The binder covered a surface of the DUF4327 domain-containing protein from Gloeothece that was made up of short helices and the loops between them. Exposed tryptophan, leucine and phenylalanine side chains lay there among acidic residues and open stretches of backbone. The binder was a helical minibinder of 93 residues. All structures and binding outcomes described here were predicted from models of the two proteins in complex, and none was measured.

Target sequence: MTNQVAHPMVKFQRKVTTLVESKVIKSSDSIWKLALLYGDEWSFWKKELLDFGFTMQDPVQEVLLVEAWDEE

Starting binder sequence: HHRRIYRAIRRIFRRARSNEIRLRLEMEVARDILEMAFSTRSLRTKRHLLRIAEDMLEEVEAMPPSPEAERVIRLLRFIIRIIRFMIRILESQ

The two are predicted to dock like this:
């Protein structure tokens, strides 16, 4: 039994958690604030967030509340 | 099923947060974009910021008209023109 592959959004969520905990962004900031901290890769994360049901105007806190990124 | 559940939850939360609050936050992001565009020497970063500003403008233009939305739209259009100008200067070098 192995858990070798985590959903890529798990790593993204962990980074967002770190950014909030270190006070680089606030949990009440819009997701657009995250876009500013990324570069060329933002288009990928934005697409994943939109597909999951987020808008960029949603607060960062909503990303932190997701318990599972997998679609079963 | 997780994706569909979170989509439904997201729709509910979007209804709860007023457009005025959303537009206030957009103004903050727009100001940050401009500040960052001036502070970076990176063409790549300026292009990234331009893309974000363009995407934000499209988003706000799709919102119901309001004086707040109009202010955000005007600021974003201004910022986009400035960043495009900076990019053109850098590309001409």
């Amino acid at each position: 039994m192995t858990n070798q592959v985590a959903h890529p959004m798990v790593k993204f969520q962990r980074k967002v958690t770190t950014l909030v905990e270190s006070k680089v962004i606030k949990s009440s900031d819009s997701i657009w604030k995250l876009a500013l901290l990324y570069g060329d890769e933002w288009s990928f994360w934005k697409k994943e967030l939109l597909d999951f049901g987020f808008t960029m105007q949603d607060p960062v806190q909503e990303v932190l509340l997701v318990e599972a990124w997998d679609e079963e | 099923h997780h994706r569909r559940i979170y989509r439904a939850i997201r729709r509910i939360f979007r209804r709860a947060r007023s457009n005025e609050i959303r537009l206030r936050l957009e103004m903050e992001v727009a100001r940050d974009i401009l500040e960052m565009a001036f502070s970076t020497r990176s063409l790549r970063t300026k292009r990234h910021l331009l893309r974000i500003a363009e995407d934000m403008l499209e988003e706000v233009e799709a919102m119901p008209p309001s004086p707040e939305a109009e202010r955000v739209i005007r600021l974003l259009r201004f910022i986009i023109r400035i960043i495009r100008f900076m990019i053109r200067i850098l590309e001409s070098q």

At the start, the binder's first helix ran past target Phe52 and the acidic C-terminal tail, while its second and third helices met around target Trp32 and Leu36. Each trial made one or two swaps in the reference, meaning the best design up to that point, and was judged against it.

## Trial 1: M36F

Binder Met36, in the second helix, rested against target Leu36. Replacing it with phenylalanine was predicted to diminish binding sharply, and the starting design remained the reference.

The new ring still lay on Leu36. Elsewhere, binder Arg17 gained a hydrogen bond to the backbone of target Gln57, and binder His2 lost its bond to the backbone of target Asp70. A rigid ring may have fitted this spot less comfortably than a flexible methionine, though the contacts alone did not explain so large a drop.

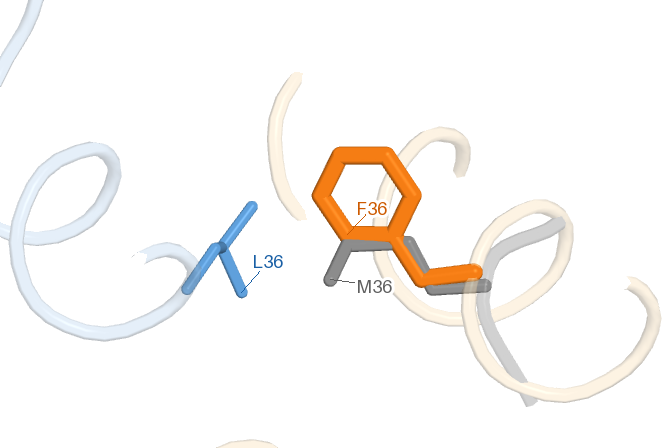
The M36F swap beside target Leu36, with the old side chain in gray, the new one in orange and the target in blue. These views use one predicted model apiece and draw its polar contacts as dashes; the discussion ignores those that don't recur across predictions.

## Trial 2: R14H

R14H altered the loop after the binder's first helix, where Arg14 hydrogen-bonded to the backbone of target Gly53, lay against Thr55 and formed a salt bridge with Asp58. Predicted binding was reduced, so the swap was dropped.

Histidine kept only the contact with Thr55. Being shorter and mostly uncharged, it probably could not bridge the backbone and the acid as arginine had. Binder His2 also lost its hydrogen bond, and binder Glu59 no longer packed against target Gln57.

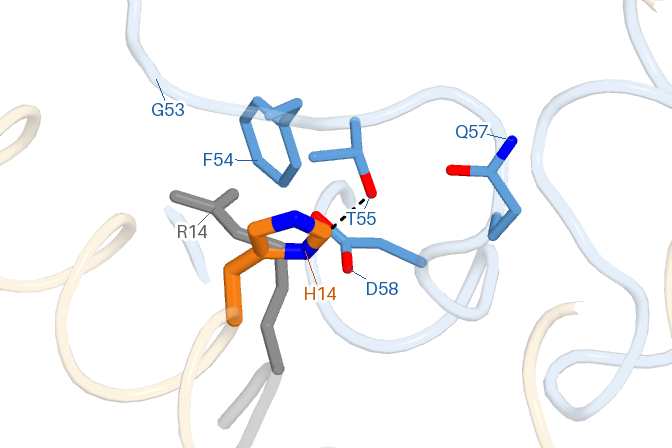
The R14H swap with target Gly53, Thr55 and Asp58.

## Trial 3: H48S

In the third helix, binder His48 made hydrogen bonds to the backbone of target Ala35, Tyr38 and Gly39, and nestled against Tyr38, Gly39 and Trp42. With serine in its place, predicted binding was greatly reduced, and the reference stood.

The variant could not be placed on the target with confidence, so its contacts were unknown. A histidine ring can fill a niche while offering polar nitrogens to its rim, and serine was likely too small to do both.

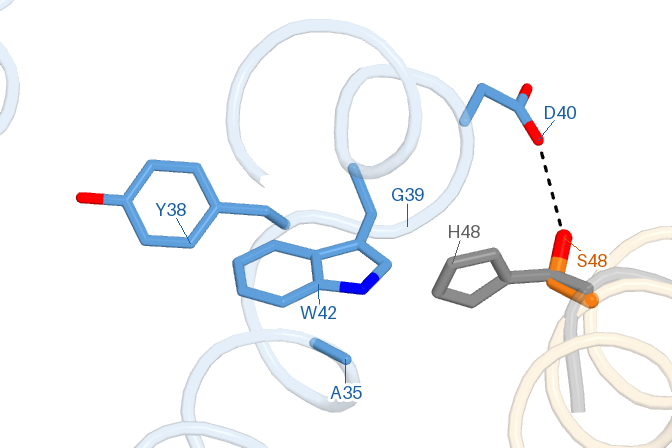
The H48S swap with target Ala35, Tyr38, Gly39 and Trp42.

## Trial 4: H1S

His1, at the binder's very tip, only grazed target Glu72. The swap to serine was predicted to diminish binding and was not kept.

Serine brushed target Glu71 and Glu72, and neighboring binder His2 lost its hydrogen bond to the Asp70 backbone. The end of the chain may have shifted, but such faint contacts offered no firm explanation.

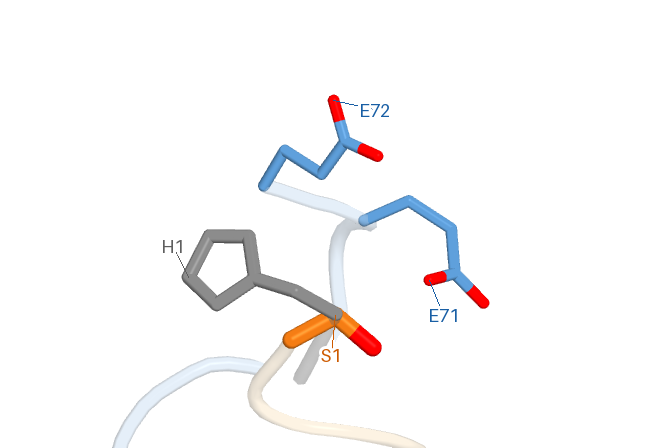
The H1S swap near target Glu71 and Glu72.

## Trial 5: R7H

Binder Arg7 reached from the first helix to hydrogen-bond with the backbone of target Asp51 and lie against Gly53. Histidine at this position improved predicted binding, and the R7H design became the reference.

Binder His7 bonded to the backbone of target Phe52 instead. A compact side chain may have suited the close approach of this helix to the target, with less flexibility to give up on binding. The gain came even though binder Arg3 lost its salt bridge to target Glu71 and binder Arg14 moved off target Thr55.

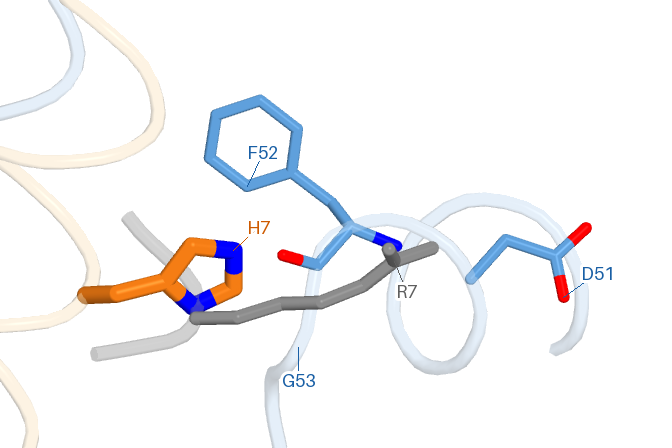
The R7H swap with target Asp51, Phe52 and Gly53.

## Trial 6: M36N and M63T

Two binder methionines were replaced together: Met36, which sat on target Leu36, and Met63, a loop residue that just reached target Gln57. The pair was predicted to diminish binding severely, and neither swap was carried forward.

Asn36 scarcely reached Leu36, and Thr63 had no lasting contact with the target. Binder Val29 also came away from Leu36, and binder Arg44 stopped packing on target Asp40. A short, polar asparagine would be a poor cover for a leucine, but its effect could not be separated from that of M63T.

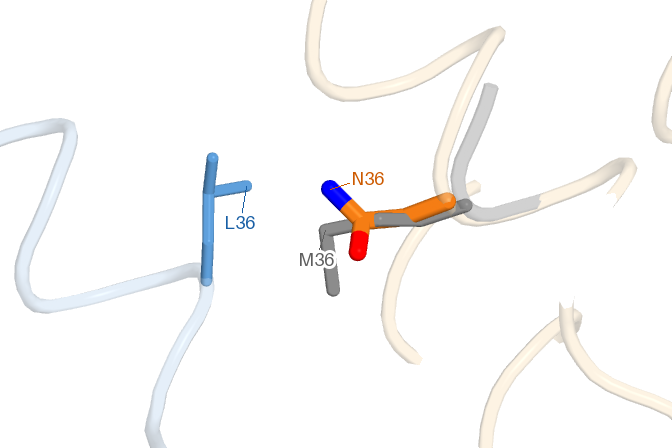
The M36N swap beside target Leu36.

## Trial 7: E26D

E26D shortened an acidic side chain in the binder's second helix that was hydrogen-bonded to target Gln57. It was predicted to boost binding and joined R7H in the reference.

Asp26 kept the hydrogen bond and also packed against Gln57, while binder Leu25 settled onto target Ser30. The shorter side chain may have let this part of the helix sit closer. There were costs too: binder Glu59 lost its hydrogen bond to target Trp32 and its packing on Gln57, and binder Arg44 lost its packing on target Asp40.

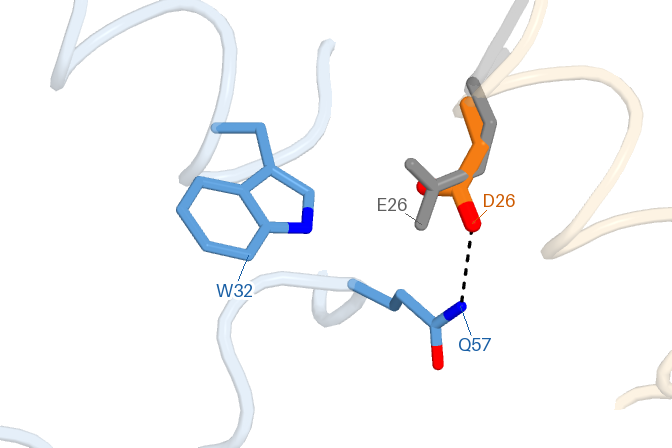
The E26D swap with target Trp32 and Gln57.

## Trial 8: I52R

Binder Ile52, in the third helix, sat against a hydrophobic patch formed by target Trp32, Ala35 and Leu36. When it became arginine, predicted binding was drastically reduced, and the swap was discarded.

No reliable bound arrangement emerged for this variant. Arginine probably brought too much length to the patch, along with a charge that would be costly to shield from water.

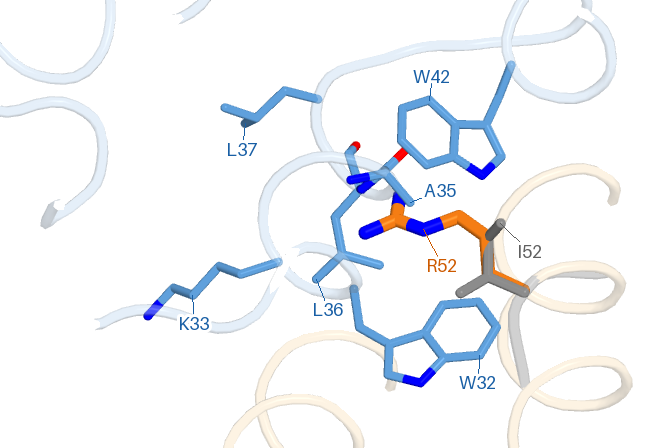
The I52R swap, laid onto the reference's pose, with target Trp32, Ala35 and Leu36.

## Trial 9: R3Y and M36I

This trial combined a swap at binder Arg3, which leaned on target Glu71, with one at binder Met36, the partner of target Leu36. Together they reduced predicted binding, leaving the reference as it was.

Tyr3 lay on target Ala68, and binder Arg11 picked up hydrogen bonds to the backbone of target Phe52 and Gly53. Ile36 still touched Leu36, but binder Val29 and Ile52 both lost their hold on that leucine. The branched isoleucine may have disturbed the packing around it, although R3Y could also have been responsible.

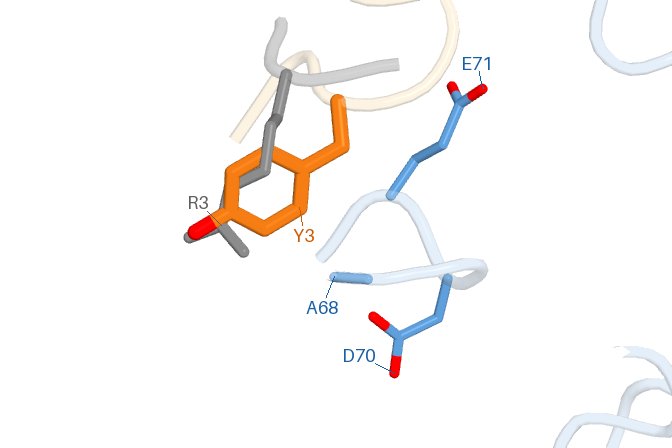
The R3Y swap with target Ala68, Asp70 and Glu71.

## Trial 10: R10E and R17Y

Binder Arg10, in the first helix, had no stable target contact in the reference, while Arg17, in the following loop, rested on target Pro59. Changing them to glutamate and tyrosine improved predicted binding, and both swaps entered the reference.

Glu10 likewise stayed clear of the target. Tyr17 packed on Pro59 and hydrogen-bonded to the backbone of target Ser28. Farther away, binder Arg4 gained salt bridges to target Glu48 and Asp51, and packed against Asp51. Aromatic rings often stack well on proline, which made tyrosine a plausible contributor, but this trial alone could not divide the credit.

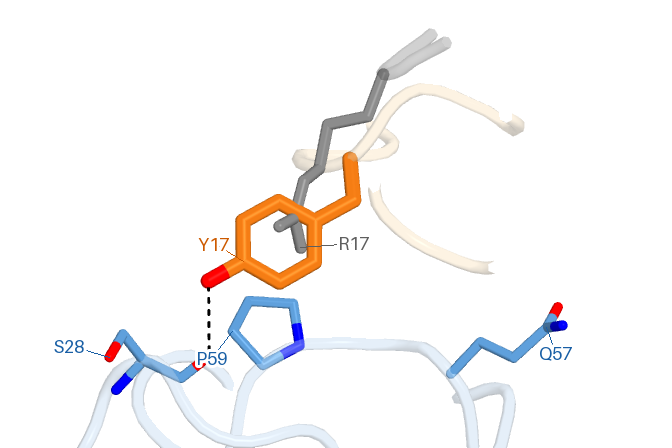
The R17Y swap with target Ser28, Gln57 and Pro59.

## Trial 11: R4Y

R4Y replaced the first-helix arginine that paired with target Glu48 and Asp51 and lay across Asp51 and Phe52. Predicted binding was essentially unchanged, so the reference kept Arg4.

Tyrosine preserved the packing and formed a hydrogen bond to Glu48. Binder Arg3 took up a salt bridge with that same glutamate, and binder Arg11 came to rest on Phe52. These contacts may have made up for the missing charge.

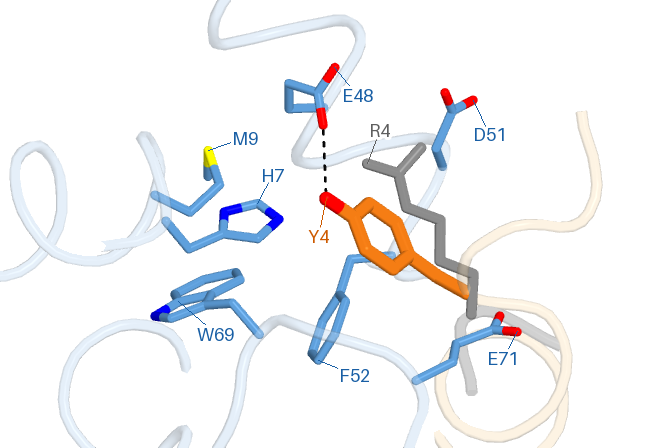
The R4Y swap with target Glu48, Asp51 and Phe52.

## Trial 12: R15T and D32R

In the binder's first loop, Arg15 hydrogen-bonded to the backbone of target Gly53 and paired with Asp58. In the second helix, binder Asp32 formed a salt bridge with target Lys33. The swaps to threonine and arginine, made together, were predicted to diminish binding greatly and were set aside.

The modeling gave no trustworthy position for this binder on the target. Threonine lacked the charge to pair with Asp58, and Arg32 would have faced a lysine of like charge. Either change, or both, could have caused the loss.

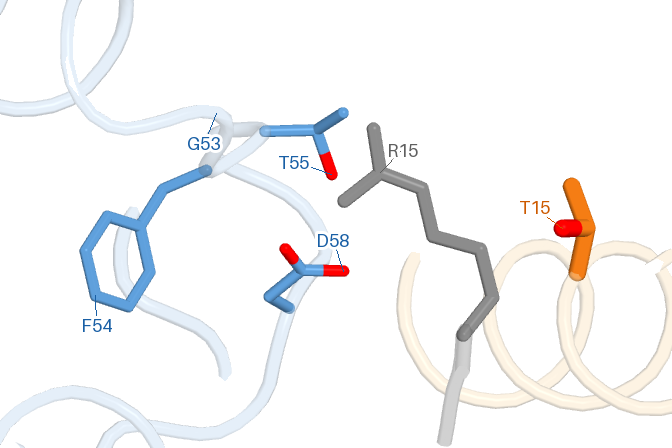
The R15T swap, laid onto the reference's pose, with target Gly53, Thr55 and Asp58.

## Trial 13: Y17R

Y17R returned binder position 17 to arginine while leaving Glu10 in place. The outgoing tyrosine had lain on target Pro59 and bonded to the Ser28 backbone. Predicted binding was strongly reduced, and Tyr17 stayed.

Arginine still touched Pro59, but its hydrogen bond went to the backbone of target Gln57. Binder Arg4 also left target Glu48 and Asp51 for Glu71. This single swap showed that tyrosine mattered in the prediction, at least alongside Glu10, perhaps because its ring steadied the loop and the helix before it.

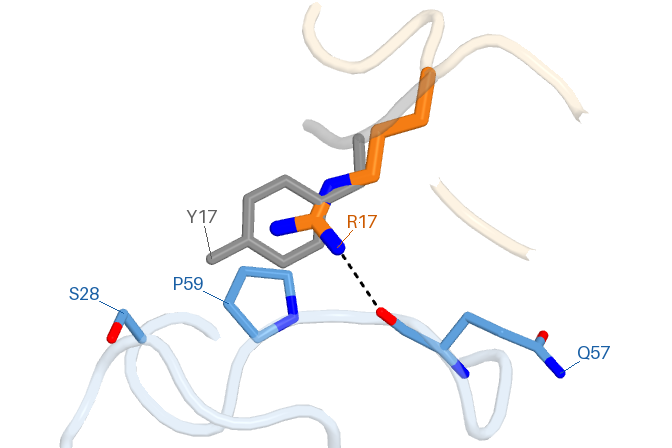
The Y17R swap with target Ser28, Gln57 and Pro59.

## Trial 14: M36K

Binder Met36, still against target Leu36, was exchanged for lysine. This left predicted binding about the same, and methionine was retained.

Lysine packed on Leu36 as well, and the only loss elsewhere was the packing of binder Arg4 on target Asp51. Like methionine, lysine has a long, unbranched chain, which could cover the leucine while its charged tip reached water. That shape requirement would also fit the poorer predictions for designs with phenylalanine, asparagine or isoleucine here, though the last two carried a second swap.

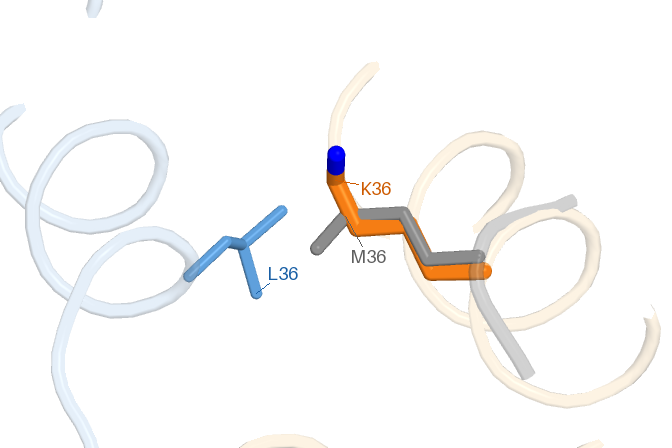
The M36K swap beside target Leu36.

## Trial 15: L49R

Leu49, in the binder's third helix, made only glancing contact with target Leu36. Arginine there was predicted to diminish binding by a wide margin and was not adopted.

The new side chain touched Leu36 just as lightly, and binder Arg4 lost its salt bridge to target Glu48. These changes seemed too small to account for the result. Leu49 may have supported the binder's own helix packing next to His48 and Ile52.

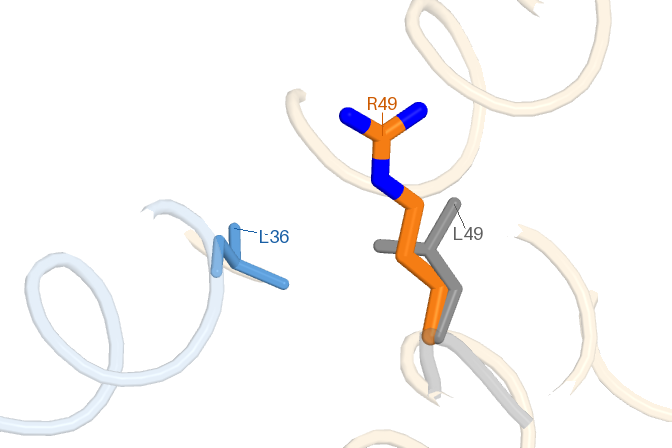
The L49R swap near target Leu36.

## Trial 16: I33V

I33V trimmed a methyl group from a second-helix residue of the binder that packed against target Leu36. Predicted binding was effectively unchanged, and the reference kept isoleucine.

Valine only skimmed the leucine. The surrounding binder residues probably covered Leu36 well enough for this small retreat to matter little.

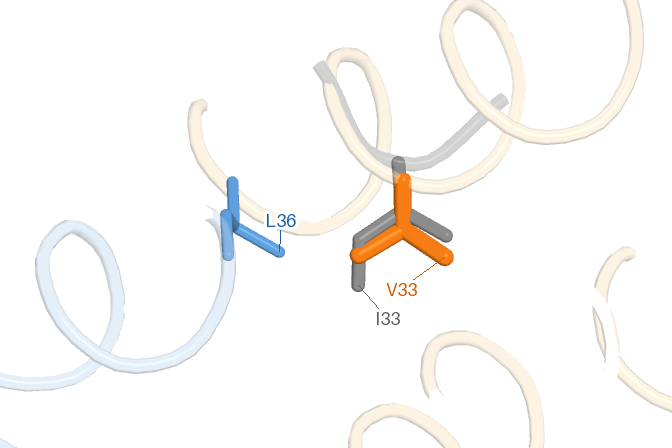
The I33V swap beside target Leu36.

## Trial 17: R4I

Binder Arg4, with its salt bridges to target Glu48 and Asp51 and its packing on Asp51 and Phe52, was changed to isoleucine. Predicted binding held about level, so the reference was not replaced.

Ile4 made no salt bridges, but stayed on Phe52 and packed against target Trp69, Asp70 and Glu71. Arginine, tyrosine and isoleucine all touched Phe52 and fared alike, suggesting that packing could stand in for charge pairing here.

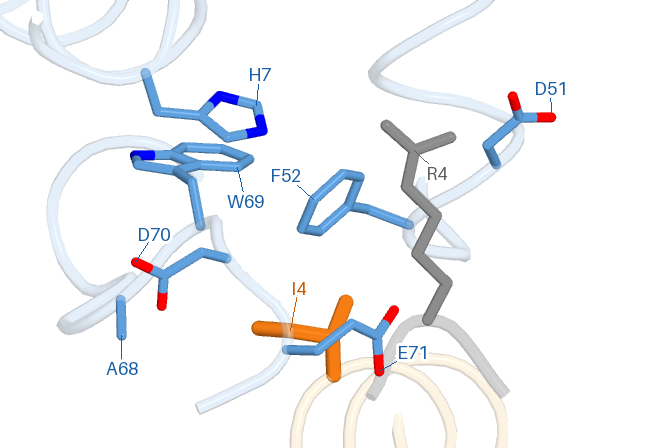
The R4I swap with target Asp51, Phe52, Trp69, Asp70 and Glu71.

## What the predictions favored

The best design overall came from trial 10 and carried R7H, R10E, R17Y and E26D. Its predicted binding was greatly improved over the start, and its interface was modeled with confidence.

Final binder sequence: HHRRIYHAIERIFRRAYSNEIRLRLDMEVARDILEMAFSTRSLRTKRHLLRIAEDMLEEVEAMPPSPEAERVIRLLRFIIRIIRFMIRILESQ

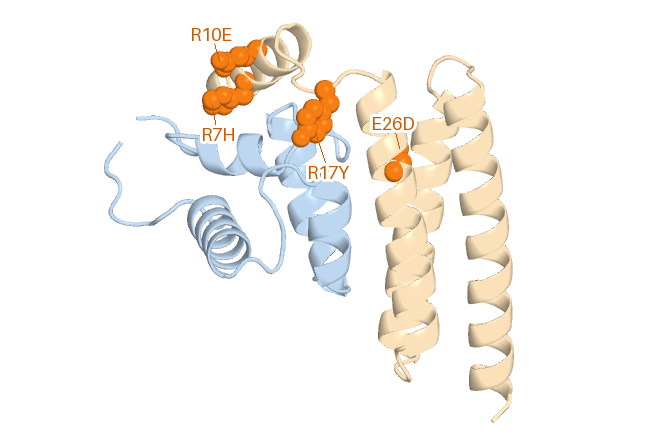
The whole final complex, with the target in pale blue, the binder in pale orange and the side chains that differ from the start as orange spheres.

The predictions favored nonpolar cover for target Trp32, Ala35 and Leu36, supplied by binder Val29, Ile33, Met36, Ile52 and Met56. Position 36 did best with a long, unbranched side chain, while position 33 tolerated a slightly smaller one. Beside this patch, binder His48 appeared to be an anchor, combining ring packing with hydrogen bonds to the target backbone.

Around that center, the models preferred histidine at binder position 7 against target Phe52, tyrosine at 17 against Pro59 and Ser28, and the shorter acid at 26 against Gln57. They also supported keeping arginine in the loop facing target Gly53 and Asp58, and an acid opposite Lys33, although binder Arg15 and Asp32 were tested only together. Binder position 4 accepted varied side chains, all of which reached Phe52.

The clearest things to avoid, by these predictions, were arginine at binder position 49 or 52, a return to arginine at 17, phenylalanine at 36, and shrinking His48 to serine.